The target was a HIT domain-containing protein from a Xanthomonadales bacterium. Its binding site combined helices and loops, with a hydrophobic patch flanked by charged side chains. The starting binder was a 63-residue miniprotein.

Target sequence: MTTITINPKLKADTFELGQLNGQTLLLMKNSLVPWFIVLPNTHETELFKLDKSERAKLDKNIDLLSGFLVNHFKTEKLNIATIGNIVSQMHVHIIGRCVDDPFWPGVVWGQAKKTEYKKEEVERMIQLLSHEFTNHFCKALL

Starting binder sequence: RTRLRAILDGRTLTVFDEDDNEADITNPQIYYDPDEDPNTAIVTFRLTVDGETTVRIMEVTLE

Predicted structure:
Amino acid sequence: MTTITINPKLKADTFELGQLNGQTLLLMKNSLVPWFIVLPNTHETELFKLDKSERAKLDKNIDLLSGFLVNHFKTEKLNIATIGNIVSQMHVHIIGRCVDDPFWPGVVWGQAKKTEYKKEEVERMIQLLSHEFTNHFCKALL
Amino acid sequence: RTRLRAILDGRTLTVFDEDDNEADITNPQIYYDPDEDPNTAIVTFRLTVDGETTVRIMEVTLE
Repeated sequence: MTTITINPKLKADTFELGQLNGQTLLLMKNSLVPWFIVLPNTHETELFKLDKSERAKLDKNIDLLSGFLVNHFKTEKLNIATIGNIVSQMHVHIIGRCVDDPFWPGVVWGQAKKTEYKKEEVERMIQLLSHEFTNHFCKALL
Repeated sequence: RTRLRAILDGRTLTVFDEDDNEADITNPQIYYDPDEDPNTAIVTFRLTVDGETTVRIMEVTLE
């Protein structure tokens, strides 16, 4: 059984929402766009080395979160990426984009502009995820 | 940030700022499950203030 620890920079930059199909689900501390990060349960740092079972879960979670973003935030375009230049721990971004979002048509990385979610808004996000993914999402204990 | 007050009337969401002016919102979505809580809904929307658009998520009491 693989157990991961969230990299300190990711932990500082995100809210830990819980687990989606056994993978860690984070929300970036930036309410300008709805921005999820998924951490597969692995010590591998590159996607091509991820074992097939864990890769299948990751693929499913990308699809589930993409649908969630479209359904609940009227996302017009998904940005899905893995970069890793600062944090080498494998993490996949799933970001809901709209033509009127503050970063459009640019990318969300490398931008200083950010706005915080209120605590209550994070709680409502967890509630929406729990309803949408009843048997697949386990909220963080705290 | 700006304190907001939200009113949901049927499928129409209206949001007011601290001065009771109607706020500039786009893309509202309403989540309502009466089996979980018949008296509240969760609403999501984008709010524009001074040309800056943010994602907002609020609970609204239904009346």

Every structure and outcome described here was computed, and none was confirmed by experiment. Each design was made by editing the best one so far, called the reference, and was compared with it.

The starting binder met the target mainly through its third, fourth and fifth strands. On the fifth, V55 lay against target V33, P34 and F73, and I57 against target F73, E121, R124 and M125. Binder Y31 and I42 covered the helix bearing target L128, while binder R46 and R56 formed salt bridges with target D100 and E121, respectively.

The first design carried N27R, which in the model appeared to leave the binder better at binding the target. In this binder loop, asparagine had only rested against target K74. Arginine kept that contact, reached target C98 and formed salt bridges with target E76 and D100, although binder R46 lost its own bridge to D100. A long, positively charged side chain probably suited the spot because it could span neighboring carboxylates. This design became the reference.

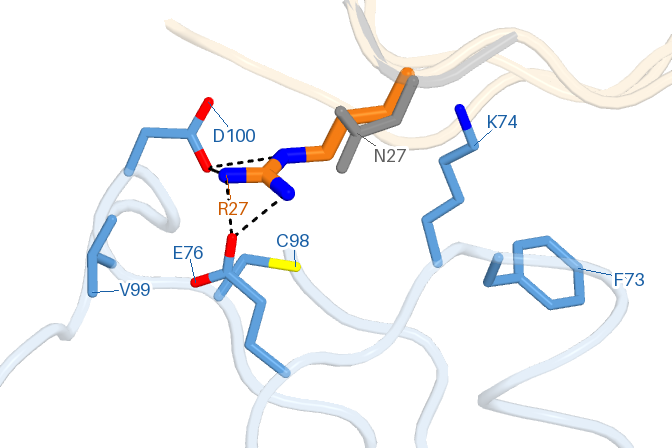
Binder N27R near target K74, E76, C98 and D100, with the old side chain in gray, the new one in orange and target residues in blue. Each close-up shows one of several predicted models, with close polar atoms joined by dashes; a bond that most other predictions lack is treated as absent in the text.

The second design, I57D, was predicted to bind far more loosely than the reference. Isoleucine had filled the space between target F73, M125 and the side chains of E121 and R124. With aspartate, the binder could not be placed reliably, so no new contacts could be read. Burying a charge is costly, and a short carboxylate beside hydrophobic residues and the acidic E121 was probably a poor match. The edit was dropped.

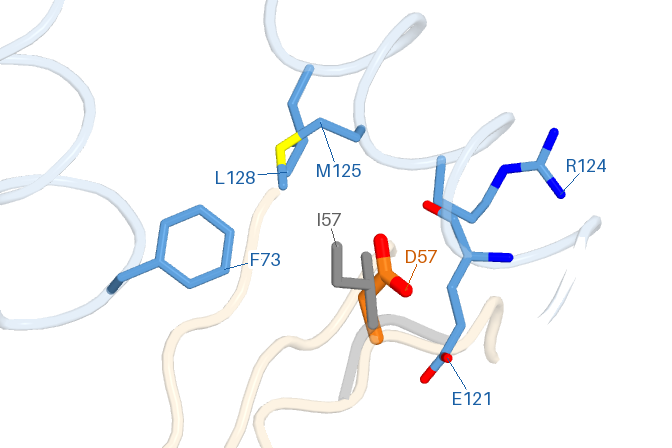
Binder I57D, laid onto the earlier design's pose, among target F73, E121, R124, M125 and L128.

For the third design, with R3A, Q29R and E52Q, the predicted binding outcome against the reference was a wash. On the third strand, R29 kept glutamine's hydrogen bond to the backbone of target N71 and added further bonding to that residue, but let go of K74. Binder Q52 stayed on target L32 and lost K113, while the loop edit R3A removed only a glancing contact with target K118. These small exchanges may have cancelled, and the reference stood.

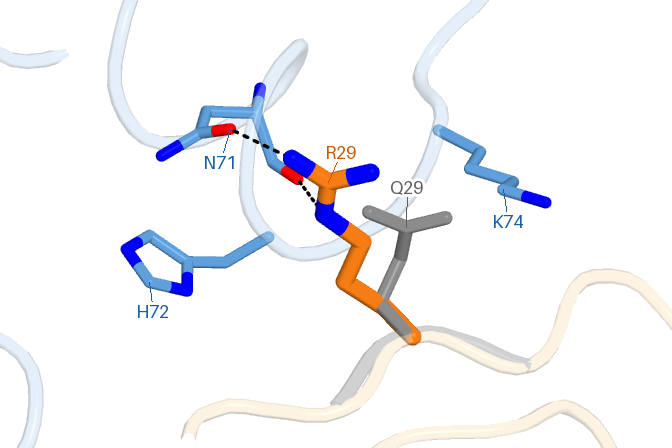
Binder Q29R beside target N71, H72 and K74.

In the model, the fourth design's A6L, Y31F and T53S appeared to improve binding. Binder F31 lay against target L128 and H131 as tyrosine had, suggesting that the ring mattered more than the hydroxyl. On the fifth strand, T53 had only grazed the target, whereas S53 hydrogen-bonded to the backbone of target D100. Position 6 remained outside the interface.

Elsewhere, binder T26 gained a hydrogen bond to target D100, the backbone of binder I57 gained one to target R124, and binder D33 replaced E36 as the partner of target H131. The added bonds may have helped, but no single edit could be credited. All three were carried forward in the new reference.

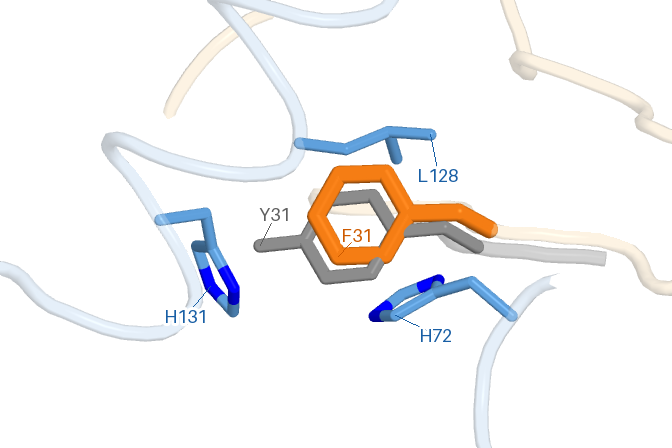
Binder Y31F beside target H72, L128 and H131.

The fifth design, combining D24P, Q29S and T54V, was expected to bind about as tightly as the reference. Binder S29 still reached the backbone of target N71 and touched H72, but not K74. Binder V54 met target T115 as threonine had, and position 24 stayed clear of the target. Binder V55 slipped off target V33 and P34, while R27 and S53 gained contact with target D100 and P102, respectively. The edits were not kept.

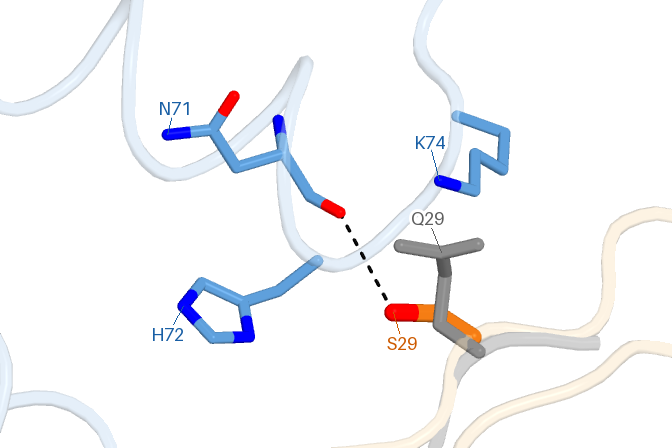
Binder Q29S near target N71, H72 and K74.

The sixth design introduced R27K, R56N and I57L, and the computed outcome was a large loss. No dependable binding pose emerged. Lysine kept the charge of R27 but lacked the broad guanidinium group that had bridged target E76 and D100. Asparagine could not reproduce the salt bridge from R56 to target E121, and leucine changed the branching of the side chain against target F73 and M125. Any of these might have contributed, and all were discarded.

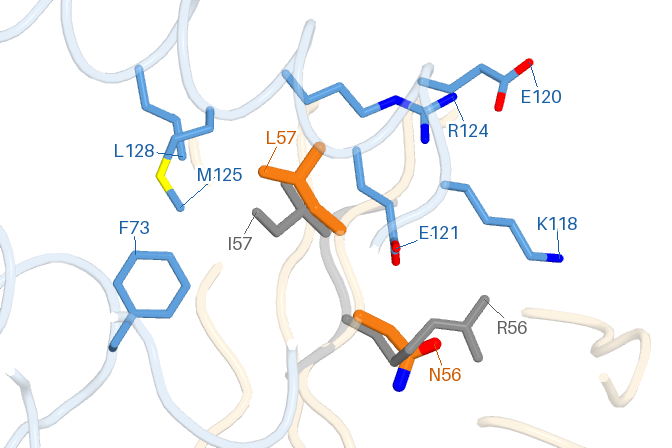
Binder I57L and R56N, laid onto the earlier design's pose, near target F73, K118, E121, R124 and M125.

The seventh design's R27D, V55I and I57F appeared, in the model, to leave the binder much worse at binding. Again its placement was uncertain. Aspartate put a negative charge where arginine had paired with acidic target residues, while the other edits enlarged the binder side chains on target F73. Repulsion and crowding were both plausible but could not be separated. The reference was retained.

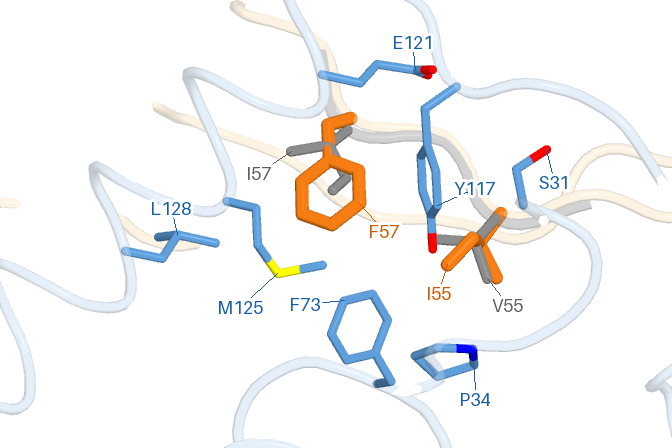
Binder I57F and V55I with target S31, P34, F73, Y117, E121, M125 and L128.

The eighth design, T54V alone, was predicted to be on par with the reference. Valine has nearly the shape of threonine and made the same contact with target T115, so the hydroxyl seemed dispensable. Binder S53 lost its hydrogen bond, and binder E52 and V55 lost touch with target L32 and V33, respectively, at no evident cost. Threonine stayed.

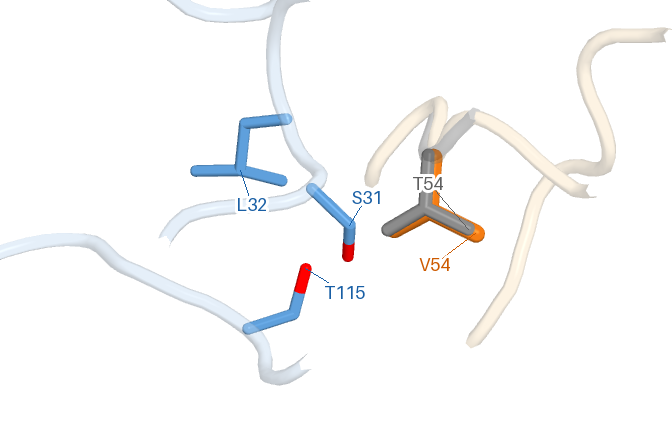
Binder T54V beside target S31, L32 and T115.

For R27A, E52L and I57E in the ninth design, the modelled outcome was a heavy loss of binding. The complex was too uncertain to show new contacts. Alanine and leucine could not form the salt bridges that binder R27 had made with target E76 and D100, or binder E52 with target K113. Glutamate at position 57 brought a charge to the hydrophobic patch, recalling I57D, though its share of the loss was unknown. None was kept.

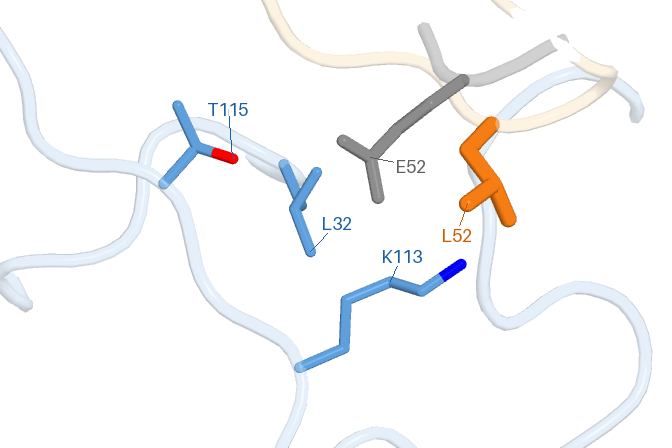
Binder E52L, laid onto the earlier design's pose, near target L32, K113 and T115.

In the model, the tenth design's Q29S, E36R and E52V appeared to strengthen binding. Loop residue E36 had only brushed target H131, whereas the longer R36 hydrogen-bonded to target Q127. Binder S29 kept contact with target H72 but not N71 or K74, and V52 gave up the salt bridge to target K113, merely skimming L32 and P102. The new hydrogen bond was a possible source of the gain, but E36R was never tested alone. This design became the reference, with all three edits.

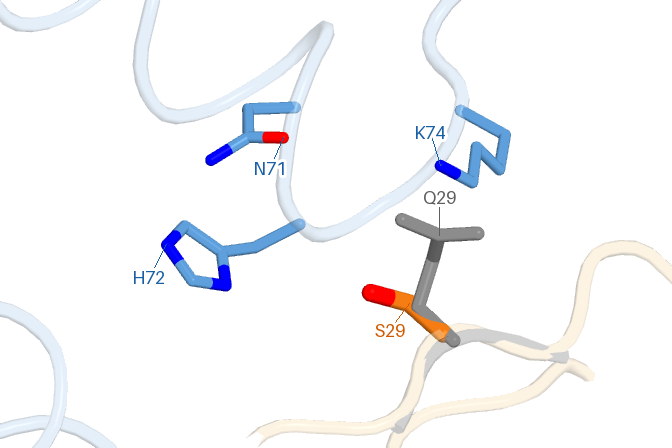
Binder Q29S with target N71, H72 and K74.

The eleventh design, V55I alone, was predicted to bind far more weakly than the reference. Isoleucine preserved the backbone-to-backbone hydrogen bond with target S31 and the contacts with P34, F73 and Y117, but its packing shifted from V33 to S31. The extra methyl group may have been awkward in a snug site, although such modest contact changes did not explain so large a loss. Valine was retained.

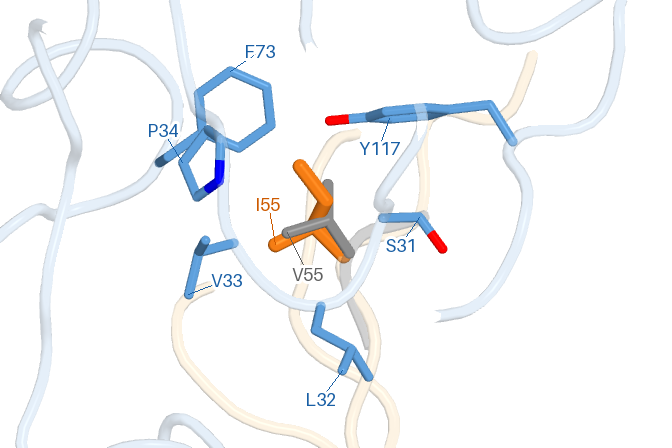
Binder V55I among target S31, V33, P34, F73 and Y117.

The twelfth design tried T54V on the newer reference, and the computed outcome was neither a gain nor a loss. Contact with target T115 persisted, while binder S53 again lost its hydrogen bond and binder V55 drew away from target P34. This repeat suggested that the S53 bond was not essential. The reference was unchanged.

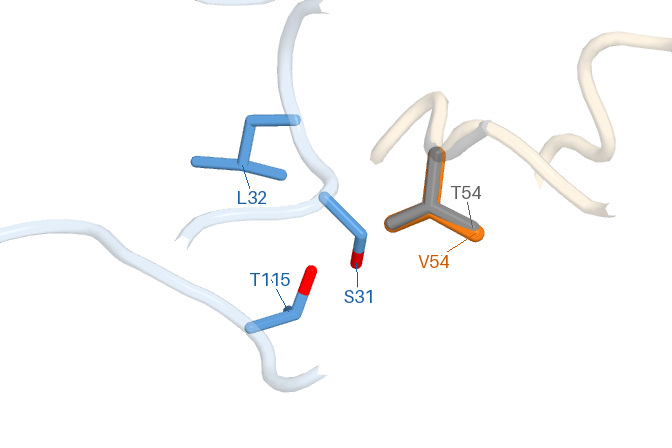
Binder T54V next to target L32 and T115.

The thirteenth design's T12E, V55I and T61A appeared to leave the binder worse at binding in the model. Strand positions 12 and 61 made no lasting contact with the target before or after. Binder I55 again traded target V33 for S31, and binder R27 no longer lay as closely against target E76. Given its result alone, V55I was the likeliest cause. The edits were dropped.

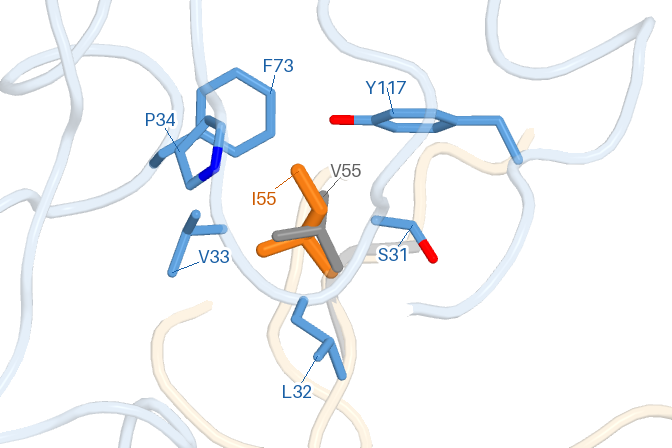
Binder V55I near target S31, V33, P34, F73 and Y117.

The fourteenth design, with R3E, P28V and V55I, was expected to bind about as well as the reference. Binder position 3 remained away from the target, and loop position 28 still only grazed target K74. This time I55 kept target V33 and added S31, but lost Y117. The contacts did not clearly explain why isoleucine was tolerated here, and its cost seemed to depend on the surrounding sequence. The reference stood.

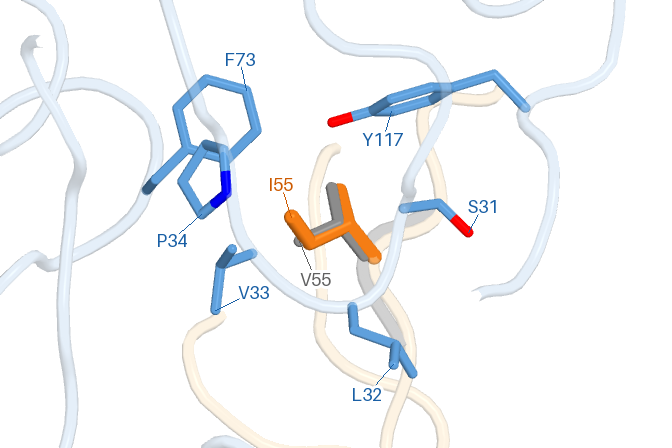
Binder V55I surrounded by target S31, L32, V33, P34, F73 and Y117.

For the fifteenth design's S29V, V52A and T54V, the predicted binding outcome was a draw with the reference. Binder V29 touched target K74 as well as H72, V54 reached target L32 as well as T115, and the backbone of binder P28 hydrogen-bonded to K74. Position 52 remained marginal. The extra contacts brought no net benefit, perhaps because they lay at the rim of the interface, and the edits were not kept.

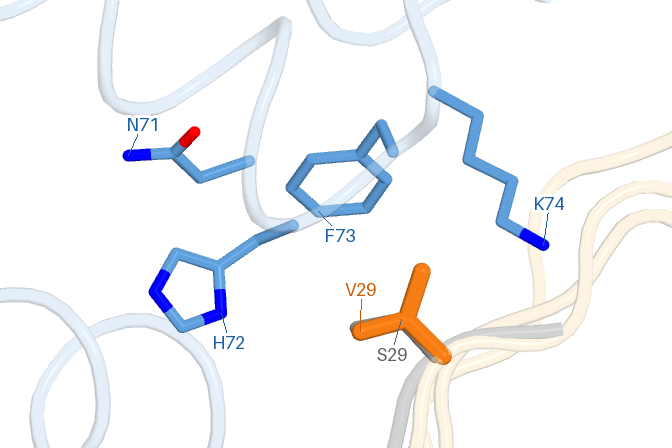
Binder S29V beside target N71, H72, F73 and K74.

In the model, the sixteenth design's R27F, I57N and M58W appeared to weaken binding greatly. No trustworthy pose was found. Phenylalanine could not form salt bridges with target E76 and D100, asparagine put a polar amide where I57 had met target F73 and M125, and tryptophan added bulk where M58 had only brushed target E121 and R124. The loss could not be assigned to one edit, and all were discarded.

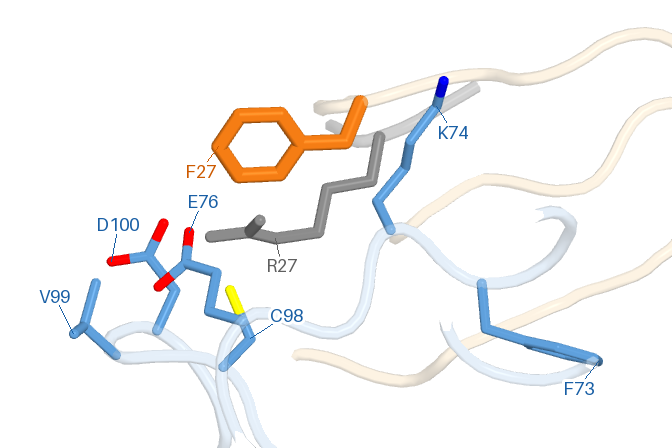
Binder R27F near target K74, E76, C98 and D100.

The best design overall was the tenth, which was predicted to bind far better than the start and had a confidently modelled interface. It carried A6L, N27R, Q29S, Y31F, E36R, E52V and T53S.

Final binder sequence: RTRLRLILDGRTLTVFDEDDNEADITRPSIFYDPDRDPNTAIVTFRLTVDGVSTVRIMEVTLE

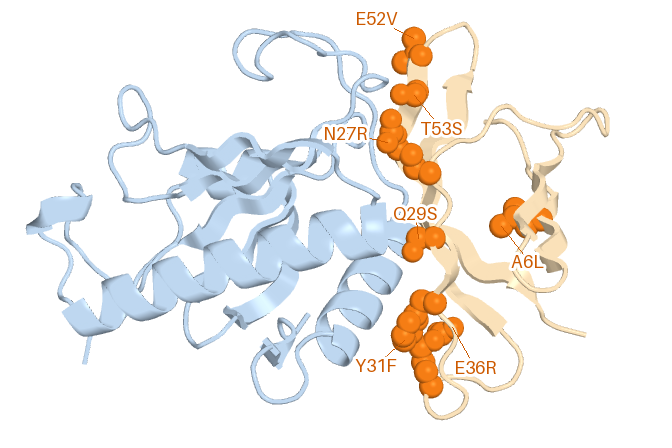
The whole final complex, with the target in pale blue, the binder in pale orange and side chains that differ from the start as orange spheres.

Taken together, the predictions favored a hydrophobic center on the binder's fifth strand, with isoleucine at 57 against target F73 and M125, and valine at 55 against target V33, P34, F73 and Y117. They also favored arginine at binder position 27, facing target E76 and D100, the only edit that improved predicted binding on its own. The best design further had an aromatic ring at 31 on target L128 and H131, and arginines at 36 and 56 reaching target Q127 and E121, though their separate contributions were not established. Binder positions 29, 52 and 54 accepted both polar and nonpolar side chains.

The predictions argued against aspartate at 57 and, less consistently, extra bulk at 55. Every replacement of I57 came with a large predicted loss, even leucine, but all except aspartate were accompanied by other edits, including the removal of R27. The choice best supported for this target was therefore to preserve the close hydrophobic fit around F73 and keep an arginine facing the acidic patch beside it.